# A minibinder against a RimI-like acetylase

The target is a ribosomal protein S18 acetylase RimI-like enzyme from Thermodesulfobacteriota, or possibly one domain of it.

Target sequence: MLDFTALTADNFYDFEKEILSSEEVFPENIRESSESCLATLQSAGGMGLVAFFQGRYVGNVLGFQPLGEVFTDLKLHDVYGENSVNLIYLSNIVTLPEFQHQGFGRQLLKAFVNAAENAGFQKVGGHFRCNGSLKNFKALGGQELASFDNWYDTGETYTYCDLALGDCRPA

The starting design is a helical minibinder of 72 residues: SHDYEEAKKEKKELKRSGKSMEDIGARLREIFKKFELPRFYLLFFLLQFESGNITDEFIDRMIDFIKRQLEQ

The site on the target spans a loop and helix from E28 to S43, the strand residue F64, a stretch from L67 to K75, and a loop around Y152. Acidic side chains surround nonpolar ones such as F64, V70 and L74. All structures and binding changes described here come from computation, not from experiment.

## 1. E50L

The E50L mutant is predicted to bind far less tightly than the starting design. In the binder's third helix, E50 rests against target G68 and hydrogen-bonds to the backbone of E69. With leucine, no reliable placement of the binder emerges. Losing a polar group beside exposed backbone may be the cause.

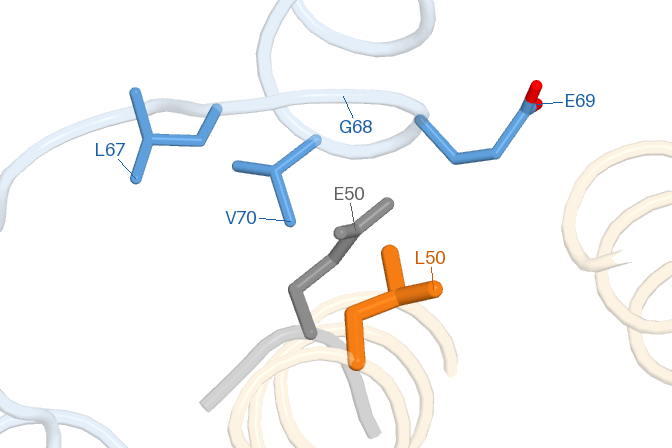
E50L, overlaid on the earlier pose near target L67, G68, E69 and V70, with the old side chain gray, the new one orange and target residues blue. Here and below, any dashes link polar atoms that lie close in one sampled model; a bond that most other predictions lack is treated as absent in the text.

## 2. Q48A

Q48A is expected to strengthen the complex greatly. Q48, in the third helix, touches target A39 and hydrogen-bonds to Q42, whereas alanine makes no lasting contact. Binder F44 loses A39, but Y41 gains contact with target R31, and F65 with E32. The smaller residue may let the binder settle more favorably. This mutant becomes the best design so far.

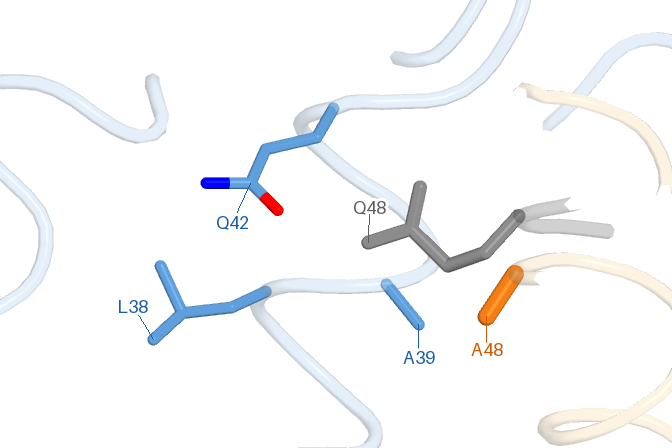
Q48A beside target L38, A39 and Q42.

## 3. M62Y

Compared with M62Y, the best design so far is by a wide margin the better predicted binder. M62, in the fourth helix, lies against target E35 and S36. Tyrosine keeps these contacts, but binder Y41 loses both its packing and its backbone hydrogen bond with target R31. The rigid ring probably disturbs the neighboring fit.

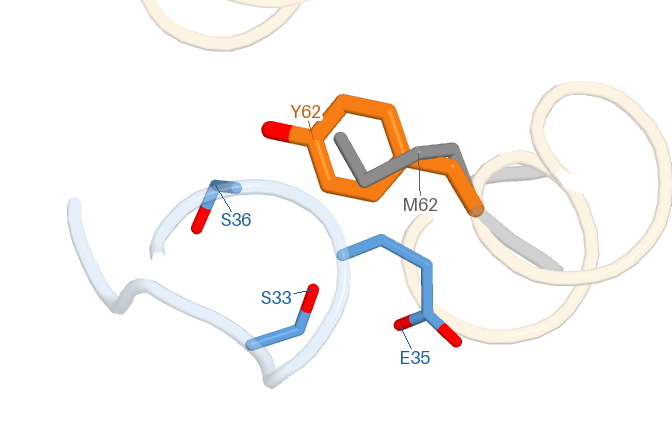
M62Y beside target S33, E35 and S36.

## 4. K11L

For predicted binding, K11L is beneficial. This first-helix position has no persistent contact with the target as either lysine or leucine. Elsewhere, binder N53 comes to rest against target Q42. The effect appears indirect, and the contacts do little to explain it. The edit is kept, so the best design so far carries Q48A+K11L.

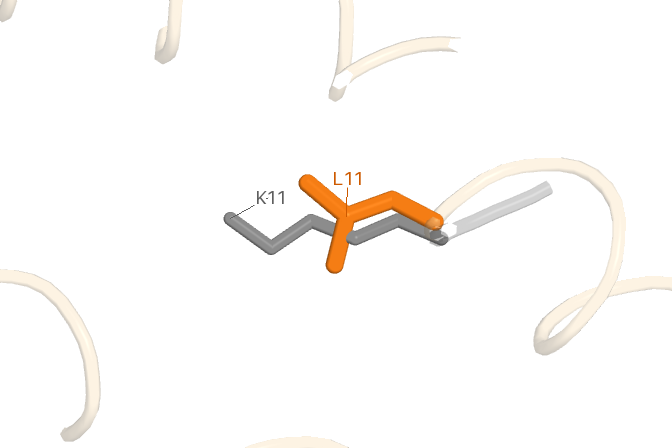
K11L, with no target residue near enough to show.

## 5. L42D

Carrying L42D, the binder forms a much weaker modelled interaction. L42, in the third helix, only grazes target D73, and aspartate makes no stable contact. The binder shifts, parting its M21 from target E69 and its L47 from S43. Repulsion from D73 is a plausible cause, as is aspartate's poor helix propensity.

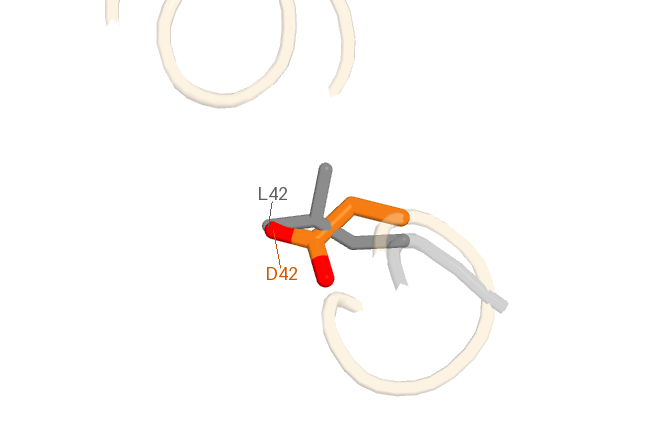
L42D, with the old binder overlaid on the new pose and no target residue near enough to show.

## 6. F44E

The F44E mutant is computed to be a far weaker binder than the best design so far. F44, in the third helix, covers target E32 and S36. Glutamate hydrogen-bonds to S36 but brings a negative charge close to E32, and binder F40 and Y41 lose contact with E32 and N29, respectively. Repulsion and the missing ring likely outweigh the new polar contacts.

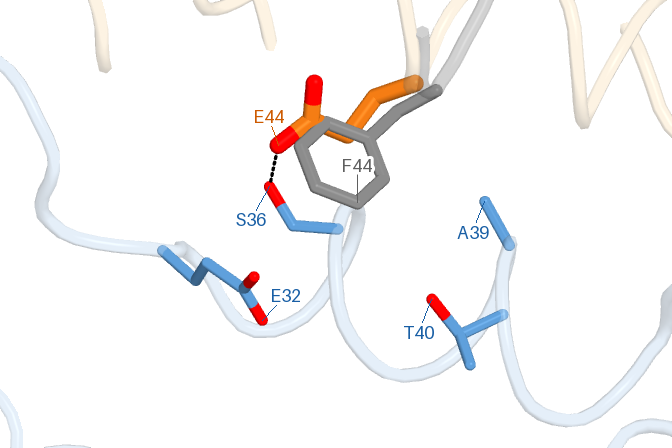
F44E beside target E32, S36, A39 and T40.

## 7. F44M

The F44M complex is predicted to be less tight than that of the best design so far. Methionine keeps target S36 but loses E32, and binder F58 loses target A39. Since this side chain is uncharged, the result suggests that the broad aromatic surface matters in itself, with glutamate's charge adding a further penalty.

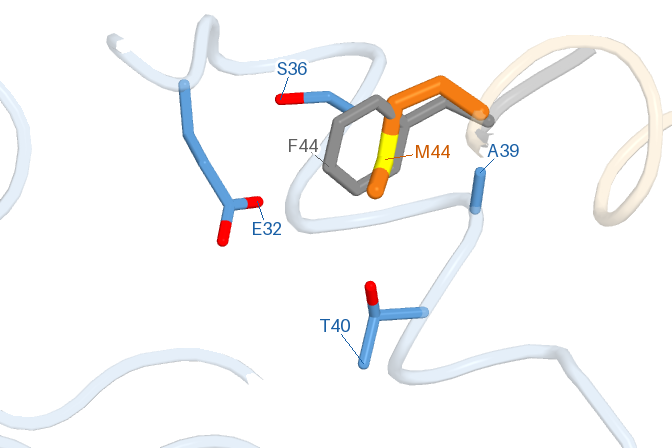
F44M beside target E32, S36, A39 and T40.

## 8. R61E

R61E is expected to leave binding essentially unchanged. R61, in the fourth helix, leans on target E35 and forms a salt bridge with it. Glutamate stays in contact but replaces attraction with like charges. The pair may be exposed enough for water to screen either interaction. Arginine is retained.

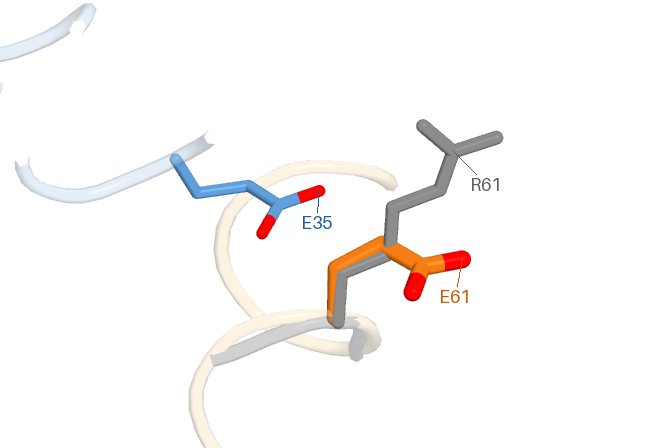
R61E beside target E35.

## 9. L47Y

Between L47Y and the best design so far, the prediction strongly favors the latter. L47, in the third helix, nestles among target A39, S43, F64 and V70. Tyrosine loses A39, and although binder L43 gains V70, N53 loses target Q42 and F58 loses A39. The hollow seems to suit leucine better than a long ring with a polar tip.

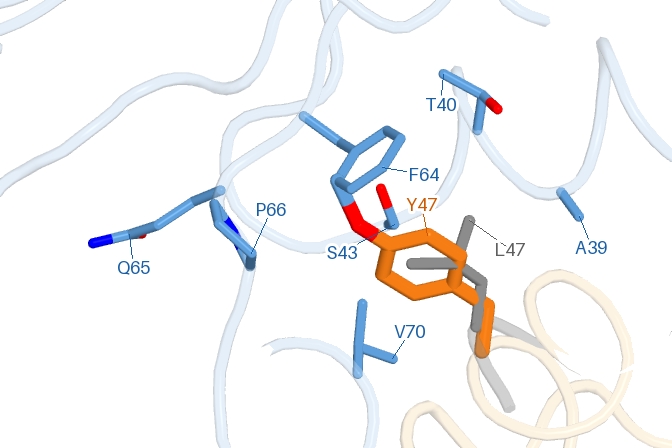
L47Y among target A39, T40, S43, F64, Q65, P66 and V70.

## 10. M62K

In the model, M62K is highly detrimental to binding. Lysine trades methionine's packing against target E35 and S36 for hydrogen bonds to S33 and S36. Binder L47 also loses target S43, and F58 loses A39. Together with M62Y, this suggests a position that needs a slim, nonpolar side chain, even with an acid nearby.

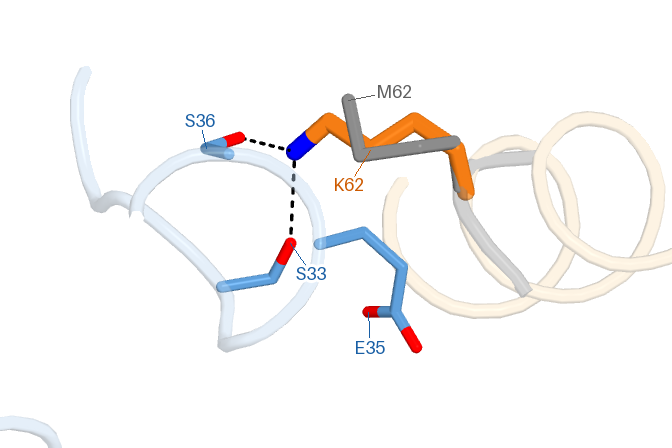
M62K beside target S33, E35 and S36.

## 11. E22K

With E22K, the predicted interaction roughly matches that of the best design so far. This second-helix position only brushes target E69, before and after the edit. Lysine offers a complementary charge but forms no salt bridge, perhaps because it lies too far out. The edit is not kept.

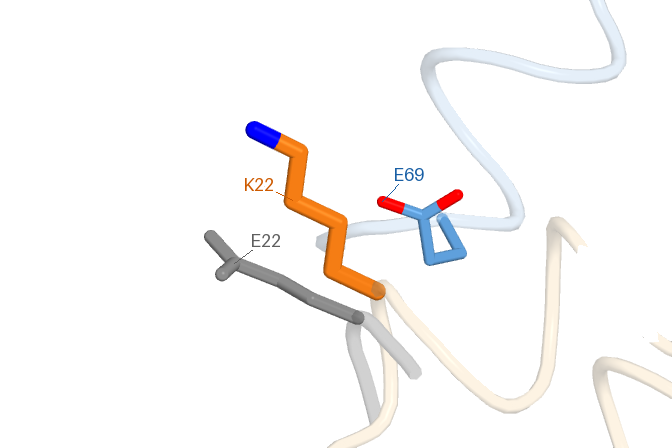
E22K near target E69.

## 12. E50Y

The E50Y mutant is computed to be neither clearly stronger nor weaker. In the best design so far, E50 only skims target L67, G68 and V70. Tyrosine lies against G68 and E69 and hydrogen-bonds to the E69 backbone, while binder M21 loses E69 and M62 loses S36. Gains and losses may cancel, and glutamate stays. A negative charge seems dispensable here, though the leucine result, obtained on the starting design, hints that a polar group helps.

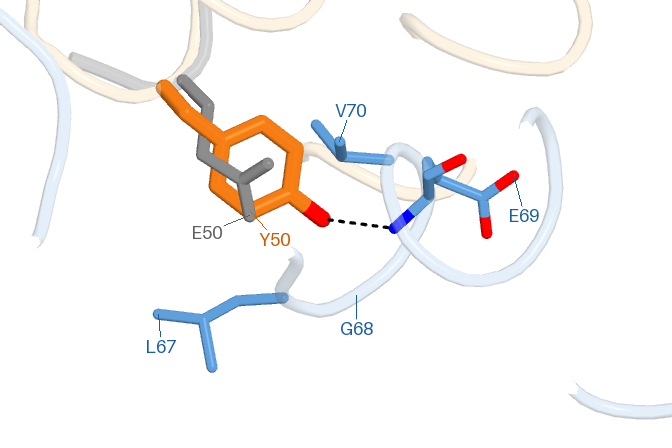
E50Y beside target L67, G68, E69 and V70.

## 13. Q72M

The Q72M mutant is predicted to bind about as tightly as the best design so far. Q72, the binder's last residue, has only a glancing contact with target E28, and methionine has no lasting one. This terminus probably contributes little, and the edit is not carried forward.

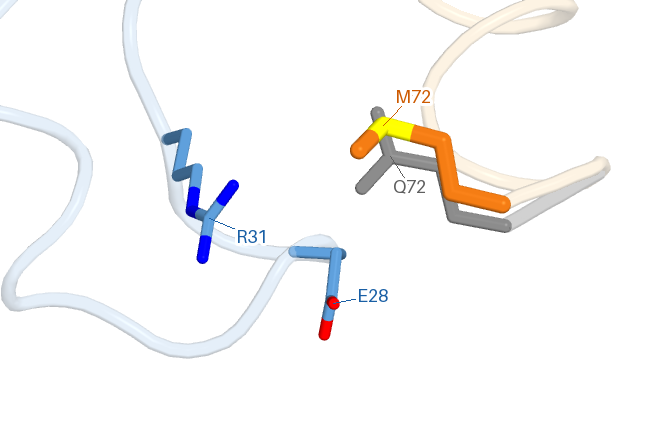
Q72M near target E28 and R31.

## 14. P38A

P38A is expected to weaken the complex severely. P38, in the loop just before the third helix, hardly reaches target N29, yet with alanine the binder has no dependable modelled position. So slight a contact does not explain the loss. Proline may instead restrain the backbone that presents binder R39, F40 and Y41.

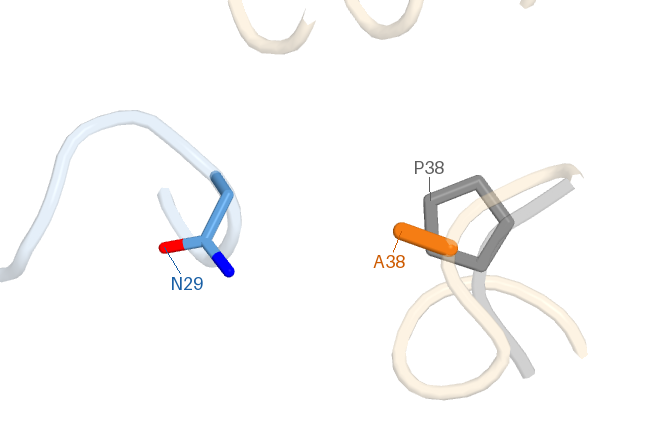
P38A near target N29.

## 15. L42R

Neither L42R nor the best design so far is clearly the better predicted binder. Arginine turns leucine's faint contact with target D73 into a salt bridge. Binder R39 also pairs with target D153 and leaves the like-charged K75. The contacts do not explain the lack of gain, though the cost of stripping water from charges may offset it. This position tolerates arginine far better than aspartate, but leucine stays.

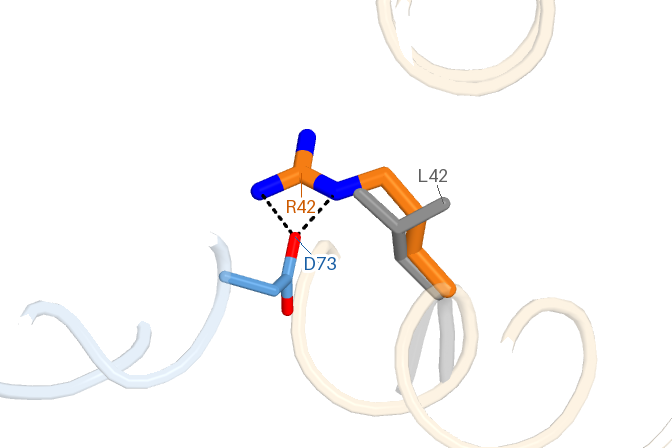
L42R beside target D73.

## 16. F65Y

For computed binding, F65Y is about neutral. F65, in the fourth helix, lies across target R31, E32 and S33. Tyrosine preserves this and adds hydrogen bonds to the backbone of R31 and E32. These may merely replace bonds to water. Phenylalanine is retained.

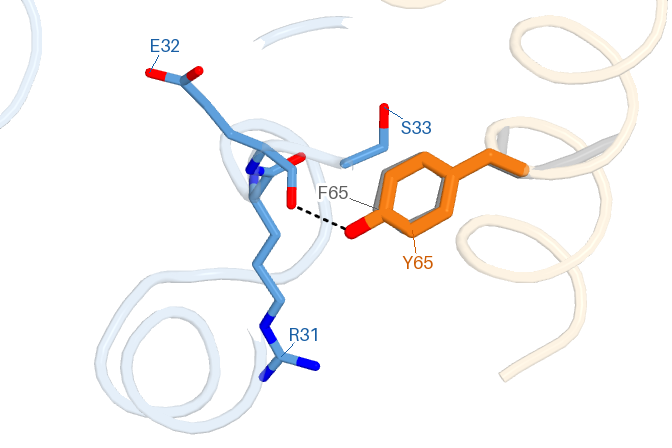
F65Y beside target R31, E32 and S33.

## 17. L47E

Carrying L47E, the binder is predicted to interact far more weakly. Leucine's seat among target A39, S43, F64 and V70 is largely nonpolar, and with glutamate no trustworthy bound arrangement is found. Burying an unpaired charge there is probably costly. With L47Y, this points to a need for both the right shape and a nonpolar surface.

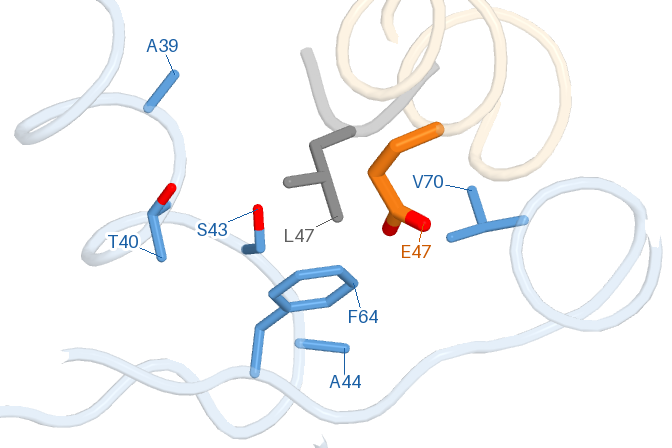
L47E among target A39, T40, S43, A44, F64 and V70.

## What the target wants from a binder

The best design overall is Q48A+K11L. Its interface is modelled with confidence, and it is predicted to bind far better than the starting design.

Final sequence: SHDYEEAKKELKELKRSGKSMEDIGARLREIFKKFELPRFYLLFFLLAFESGNITDEFIDRMIDFIKRQLEQ

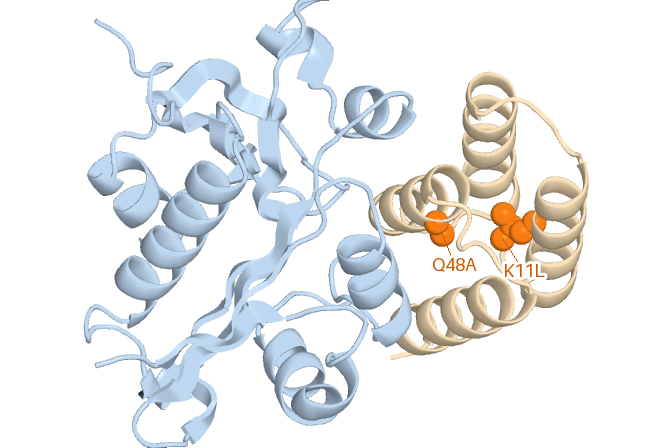
The final complex, with the target pale blue, the binder pale orange and the side chains changed from the start as orange spheres.

The predictions favor close, mostly nonpolar packing from the binder's third and fourth helices. They prefer leucine at 47 against target F64 and V70, phenylalanine at 44 over E32 and S36, and methionine at 62 beside E35 and S36. Position 65 accepts either phenylalanine or tyrosine. Binder F40, Y41, L43, L46 and F58 complete this face, with R29 and R39 adding polar contacts, although none of these is tested by an edit.

Around that face, the predictions favor a small alanine at 48, proline at 38 and leucine at the remote position 11, while position 50 accepts glutamate or tyrosine. They disfavor charge or a tyrosine ring at 47 and 62, loss of the ring at 44, leucine at 50, and acids at 42 and 44, near target D73 and E32. Although the site is acidic, the added salt bridges and hydrogen bonds bring no clear predicted gain, and charge reversals at 22 and 61 matter little. Fit appears to count for more than additional polar pairing.